Target sequence: MAYSLEVYRICKTEYAGDLKGTGAYKVGGRWNTPGNYMLYTSSSVSLSMLEVLVNFSPSTFPEGMSLVIISIPTDSISELSIENLNDKWASLPIDYFSQSVGDAWLESKESLTLTVPSVINPREINYLVNPLHPDFNKVHIKEILPWNFDSRLMWPPLAPPKEGDW

Starting nanobody (VHH) sequence: DVQLQASGGGSVQAGGSLRLSCVASQNLDEFVTLGWYRQVPGSQRERVALILVDRIFYAGSVEGRFTISRDNAKNSIYLQMNNLKPEDSAVYYCRAEQRTKYWGQGTQVTVSS

Modelled complex:
């Protein structure tokens, strides 16, 4: 019996209903070039928080966010192991290698979902979902929740070093 | 520039076998995908077999009959085609992809009933 799996995405509330991966289509991502639809999700809420936080600065504090809980079927998941990737998969700026892998996987349609290592924490995985795969109609939003980051995670008040500390 | 040289096509009776070869001008580890495609006149090229990093995929119509493989020492990709059918008759193209897609010149496979 095939079951479903929960995956997580944190994004601007105005985009919370978009399962097509329109942002990835417009600007690309680590695993796709512009012009290719890809839905990026994470294996846990905490990982999805980290994926968002690394892209913000003090001047772009993340407000107006939602947590999107998504159900995906488990019978069409392929795995991409870190040991089979070249050493540039995690590079900054993003290298064409990881984008080419993602684009080739999207074109192949061999699976609905591909697990990839997270650059933020390579011991954890992100789930890439192909919006153009025939089984995408089995992907649906379970819940959309308002999301507020704990203020200590982004912008704690900076305390200057005490005199004599270092 | 990458060059791919395909060979091994020919004529065979239904039920027969052929082995296609494709030699690349560069190390195969430089590519994200390696594959075989086929085309009959008037149709689009269709994927037959693909190596994506460490994963191998086959078209449903050839699964169990065709085997893609690679030999990194010889910069070569192979397609072993067994139990051939008349509907397998086509020009077969090897393909290698990094940022761009590179195609071989094609090799004709003809399977007579």
């Amino acid at each position: 019996m095939a079951y479903s799996l929960e995956v997580y995405r944190i994004c601007k509330t105005e985009y919370a209903g978009d399962l097509k991966g329109t942002g990835a289509y417009k600007v690309g991502g680590r695993w796709n070039t512009p012009g290719n639809y890809m839905l990026y999700t994470s294996s846990s809420v905490s990982l999805s928080m980290l994926e968002v936080l690394v892209n913000f600065s003090p001047s772009t504090f993340p407000e107006g966010m939602s947590l999107v809980i998504i159900s995906i079927p488990t019978d069409s998941i392929s795995e991409l192991s870190i040991e089979n990737l070249n050493d540039k998969w995690a590079s900054l700026p993003i290298d064409y290698f990881s984008q080419s892998v993602g684009d080739a996987w999207l074109e192949s349609k061999e699976s609905l979902t591909l697990t990839v290592p997270s650059v933020i924490n390579p011991r954890e995985i992100n789930y890439l979902v192909n919006p153009l795969h025939p089984d995408f109609n089995k992907v649906h939003i379970k819940e959309i929740l308002p999301w507020n980051f704990d203020s200590r995670l982004m912008w704690p008040p900076l305390a200057p070093p005490k005199e004599g500390d270092w | 520039d990458v060059q791919l040289q395909a060979s091994g096509g020919g004529s065979v009776q239904a039920g027969g076998s052929l082995r296609l070869s494709c030699v690349a001008s560069q190390n195969l580890d430089e590519f994200v995908t390696l594959g075989w495609y086929r085309q009959v006149p008037g149709s689009q090229r269709e994927r037959v077999a693909l190596i994506l990093v460490d994963r191998i995929f086959y078209a449903g119509s050839v699964e169990g009959r065709f085997t893609i493989s690679r030999d990194n020492a010889k910069n070569s990709i192979y397609l072993q085609m067994n139990n051939l059918k008349p509907e397998d008759s086509a020009v077969y193209y090897c393909r290698a992809e990094q940022r761009t897609k590179y195609w071989g010149q094609g090799t004709q496979v003809t399977v007579s009933s």

The target was a RES domain-containing protein from Marinilabiliaceae. The site comprised a helical surface (Y96, F97, S100, V101, A104, W105, E107, S108), strand residues S78, E79, L80 and L114, and loop residues S81, N84, L85, E110 and S111. Both chains are numbered sequentially, without an antibody numbering scheme.

In the starting model, binder V32 in CDR1 lay against target F97, S100 and V101. CDR2 reached from target A104 and W105 to S78, N84 and E110, and framework R47 hydrogen-bonded to the backbone of target S108. CDR3 met target Y96, S100 and E107. All structures and effects described here were computed, and none was measured experimentally. Each trial was built on and compared with the best design so far, called the template. Changes always refer to the binder.

## Trial 1: R99W

The predicted effect of R99W in CDR3 was strongly negative. The arginine had rested against target Y96, whereas the variant could not be placed reliably on the target. Tryptophan can stack with tyrosine, but its rigid bulk may have fitted poorly here.

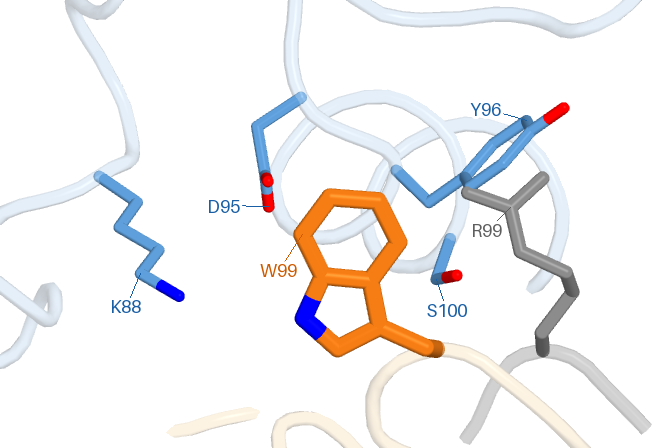
R99W near target Y96 and S100, with the old side chain gray, the new one orange and target residues blue. Each close-up shows one of several predicted models, with close polar atoms joined by dashes; a bond that most other predictions lack is treated as absent in the text.

## Trial 2: V32A/R55E/F57Q

V32A/R55E/F57Q was predicted to be deleterious. Binder V32 had touched target F97, S100 and V101, R55 had hydrogen-bonded to target S78, and F57 had lain against target E110. No dependable binding geometry emerged. Less nonpolar surface at positions 32 and 57 was a plausible cause, although the changes were not separated.

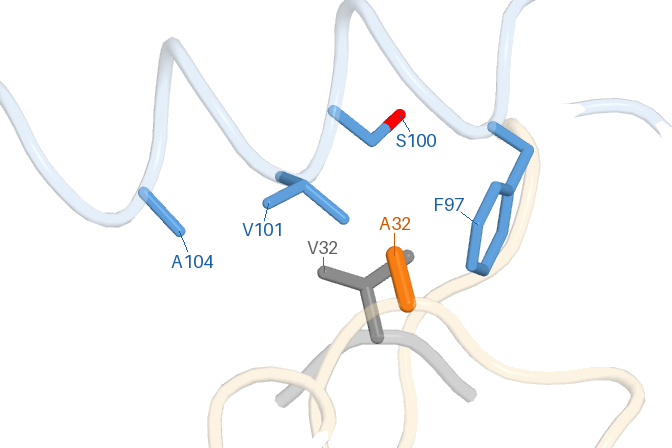
V32A beside target F97, S100, V101 and A104.

## Trial 3: V32I/T33E/D54Q

A large predicted loss followed V32I/T33E/D54Q. In the template, binder T33 only grazed target A104 and D54 hydrogen-bonded to target N84. The variant's placement was uncertain. Isoleucine might have crowded the helix, or E33 might have been repelled by target E107, but neither could be established.

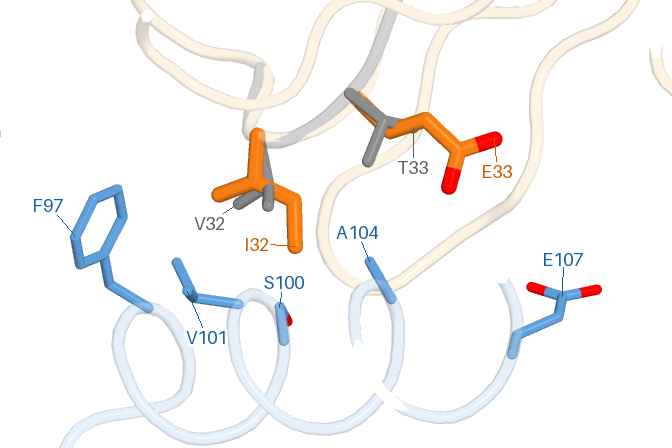
V32I/T33E overlaid on the template's pose, near target F97, V101, A104 and E107.

## Trial 4: V53Y/R55Q/R95H

V53Y/R55Q/R95H was expected to reduce affinity sharply. Binder V53 had contacted target N84, R55 had bonded to S78, and R95 had brushed E107. The changes added a large ring to CDR2 and removed positive charge, but without a trustworthy model of the complex their roles remained unresolved.

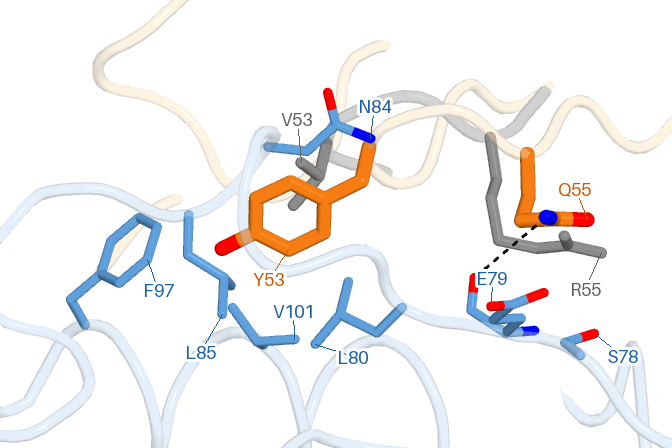
V53Y/R55Q near target S78, L80, N84, F97 and V101.

## Trial 5: V53L

V53L in CDR2 was predicted to be neutral. Valine had touched target N84, whereas the longer leucine reached F97 and V101. This nonpolar pairing appeared chemically suitable, but may only have offset the contact given up. The starting design remained the template.

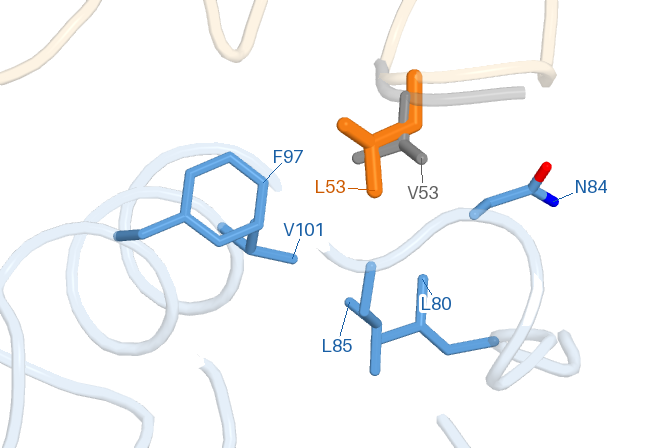
V53L among target L80, N84, F97 and V101.

## Trial 6: R99E

For R99E, the predicted effect was negative. Arginine's contact with target Y96 gave way to a complex with no well-defined arrangement. A carboxylate is generally a poorer partner for an aromatic face than arginine is, which may explain the result.

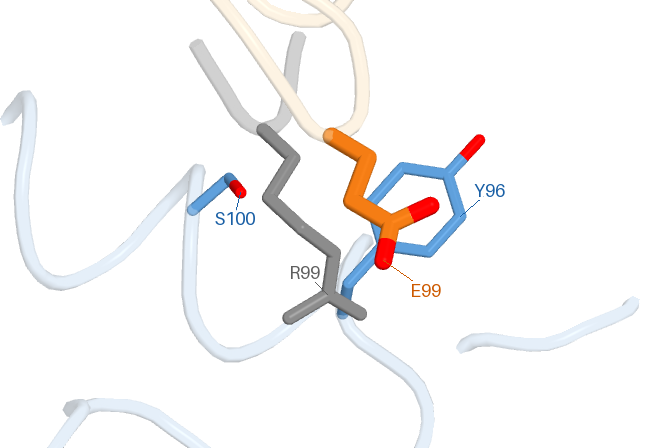
R99E beside target Y96 and S100.

## Trial 7: V53L/R55L/R99P

V53L/R55L/R99P gave a large predicted gain and became the template. Binder L53 left target N84 for L80, F97 and V101. L55 gave up arginine's hydrogen bond but lay against both S78 and L80, while P99 kept the contact with Y96. Elsewhere, binder V32 lost touch with target F97, and the Q98 backbone lost its hydrogen bond to target S100.

The leucines plausibly buried a nonpolar patch around target L80, and proline may have stiffened CDR3. Because V53L alone had been neutral, the gain appeared to require at least one of the other changes.

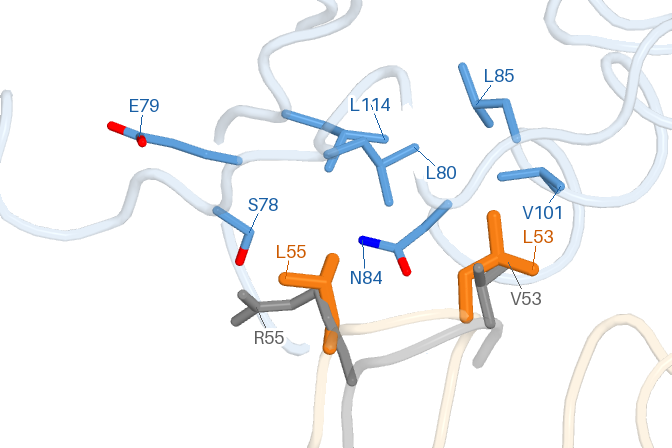
V53L/R55L around target S78, L80, N84 and V101.

## Trial 8: D54E/L55F/F57D

D54E/L55F/F57D was predicted to be strongly deleterious. Binder D54 had bonded to target N84, L55 had covered S78 and L80, and F57 had adjoined E110. The variant adopted no convincing pose. Aspartate beside target E110 could have caused repulsion, and F55 may have been too bulky, but no change was isolated.

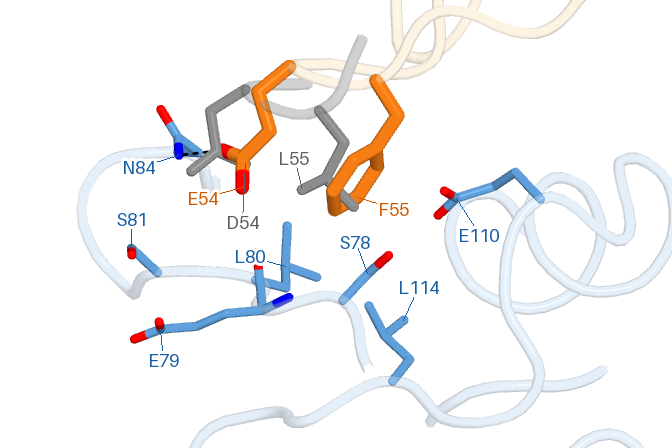
D54E/L55F near target S78, L80, S81 and N84.

## Trial 9: F57W

F57W in CDR2 was expected to enhance affinity and was carried forward. Phenylalanine had contacted target E110, and tryptophan retained this contact while also reaching W105. Since the change was made alone, the gain could be assigned to it, probably because the larger ring covered more surface.

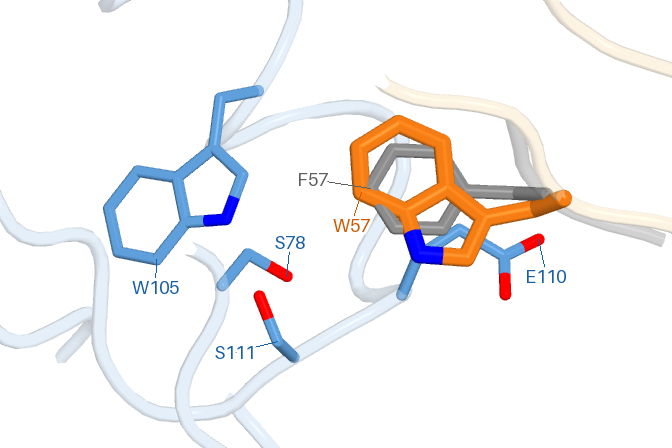
F57W beside target W105 and E110.

## Trial 10: L50F/L52I/D54N

The CDR2 combination L50F/L52I/D54N produced a predicted loss. Binder F50 pressed against target S108, which leucine had hardly reached. I52 kept target W105 but exchanged V101 for A104. N54 still touched target N84, but its hydrogen bond went to the E79 backbone instead. Giving up the V101 contact or the N84 bond may have mattered, though the contacts did not single out a cause.

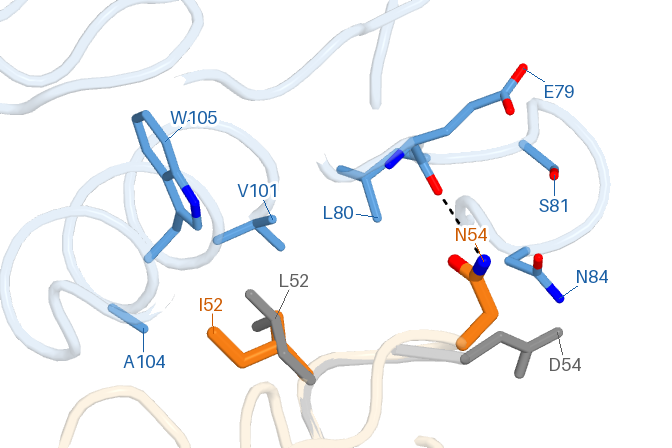
L52I/D54N near target E79, N84, V101, A104 and W105.

## Trial 11: T33A/D54E/Q98G

T33A/D54E/Q98G was predicted to be beneficial and became the template. Binder A33, like threonine, only skimmed target A104. E54 preserved the hydrogen bond to target N84, and its longer side chain also touched L80 and bonded to the S81 backbone. Q98 had lacked a stable contact, whereas the G98 backbone hydrogen-bonded to target S100.

In addition, binder L52 and E97 gained contact with target A104, and R95 formed a salt bridge with E107. Glutamate's reach and glycine's flexibility could both have contributed. D54E had also been present in the predicted loss of trial 8, so its value may have depended on the accompanying residues.

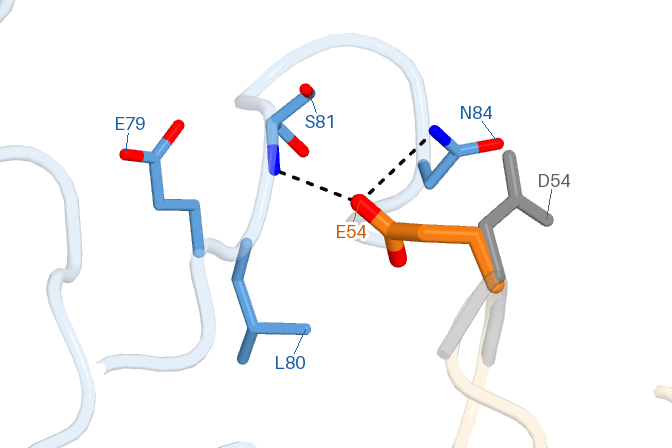
D54E beside target L80, S81 and N84.

## Trial 12: L50A/E54D/W57F

The predicted effect of L50A/E54D/W57F was strongly negative. Binder A50 lost leucine's marginal contact with target S108. D54 kept the N84 bond but no longer reached L80 or S81. F57 touched S108 and E110, where tryptophan in this template had touched only E110, and binder E97 lost target A104. The result was consistent with a preference for the larger residues at positions 54 and 57, although L50A could also have contributed.

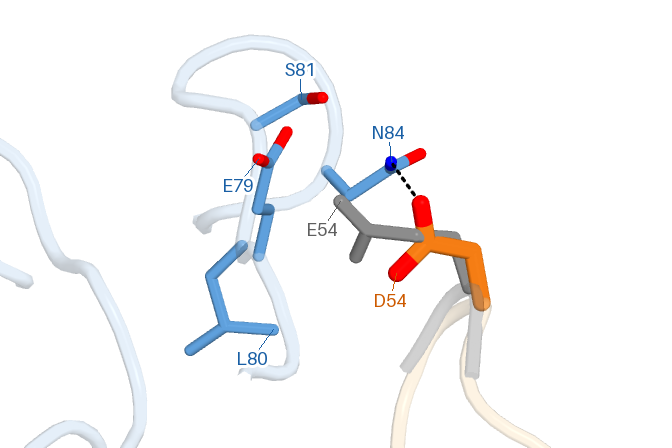
E54D beside target L80, S81 and N84.

## Trial 13: V32Q/L55I/R95Y

V32Q/L55I/R95Y was expected to reduce affinity greatly, and no reliable complex was obtained. Glutamine introduced a polar group where binder V32 had met target F97, S100 and V101. Isoleucine altered the branching of the side chain facing target S78 and L80, and tyrosine could not reproduce the R95 salt bridge with E107. Any of these might have been responsible.

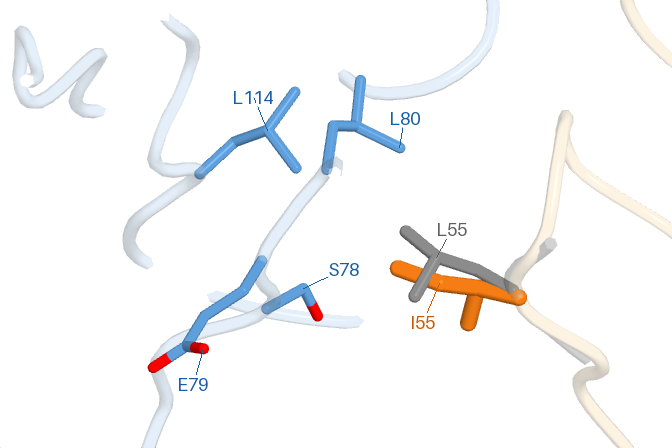
L55I overlaid on the template's pose, near target S78 and L80.

## Trial 14: L52P/E54S/G98K

L52P/E54S/G98K led to a large predicted loss. Binder L52 had covered target V101, A104 and W105, E54 had bonded to S81 and N84, and the G98 backbone had bonded to S100. The variant's position was poorly determined. Proline may have distorted CDR2, and serine was probably too short to replace glutamate, while lysine's effect remained unknown.

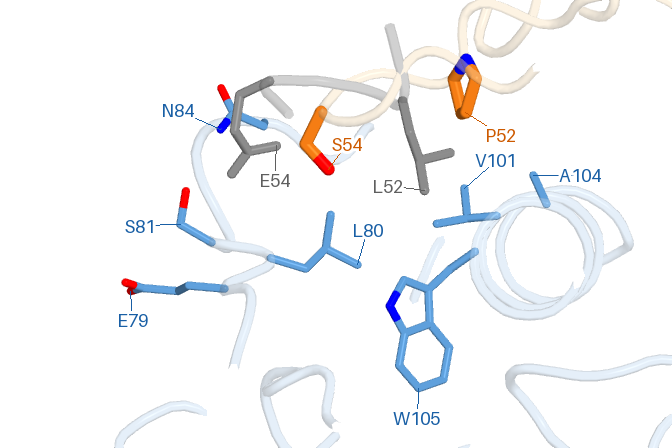
L52P/E54S near target S81, N84, V101, A104 and W105.

## Trial 15: R95A/G98Y/P99I

The CDR3 combination R95A/G98Y/P99I was predicted to be neutral and was not adopted. Binder A95 lost the salt bridge with target E107. Y98 lay against target Y96, F97 and S100, while I99 kept the Y96 contact and took over the backbone hydrogen bond to S100 from position 98. Added packing may have compensated for the lost ion pair.

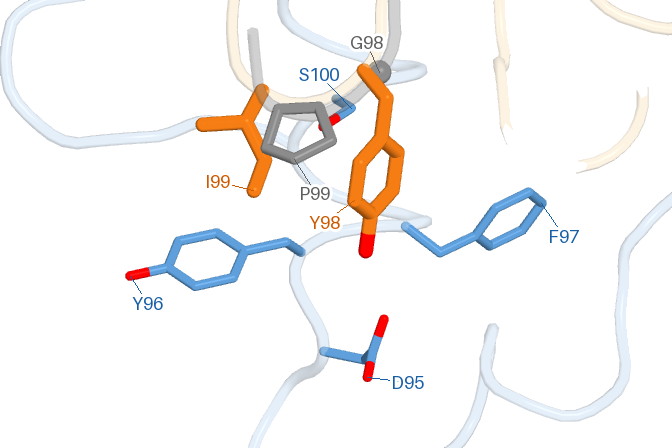
G98Y/P99I beside target Y96, F97 and S100.

## The resulting design

The best design overall came from trial 11 and carried T33A/V53L/D54E/R55L/F57W/Q98G/R99P. It had a confidently modelled interface and a large predicted gain over the start.

Final sequence: DVQLQASGGGSVQAGGSLRLSCVASQNLDEFVALGWYRQVPGSQRERVALILLELIWYAGSVEGRFTISRDNAKNSIYLQMNNLKPEDSAVYYCRAEGPTKYWGQGTQVTVSS

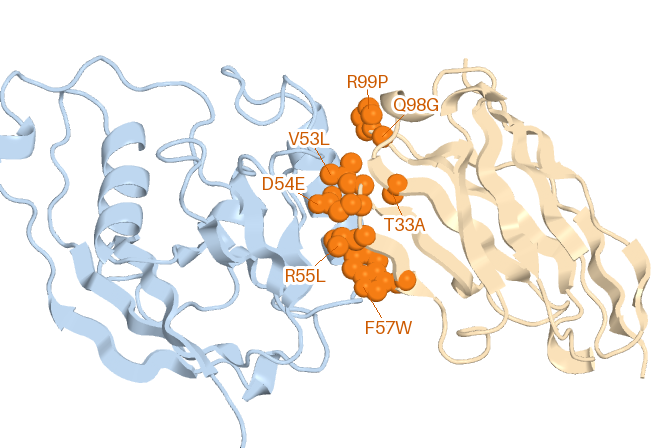
The final complex, with the target pale blue, the binder pale orange and side chains differing from the start shown as orange spheres.

## What the target favored

The predictions favored a nonpolar center, with binder V32, L52, L53 and L55 covering target L80, F97, V101, A104 and W105. At position 54 they favored a glutamate long enough to bond with both target S81 and N84. Tryptophan was preferred to phenylalanine at position 57, beside target E110, although its W105 contact did not persist in the final model.

Around this center, binder R47 paired with target S108 and E110, and R95 and K101 formed salt bridges with E107. R47 and K101 were never varied, and R95 appeared replaceable when other CDR3 residues changed with it. Both G98/P99 and Y98/I99 allowed contact with target Y96 and a backbone hydrogen bond to S100.

The predictions most directly disfavored tryptophan and glutamate at position 99. Combined changes suggested, less certainly, avoiding replacement of V32 or L52, short side chains at position 54, and polar or acidic residues at positions 55 and 57.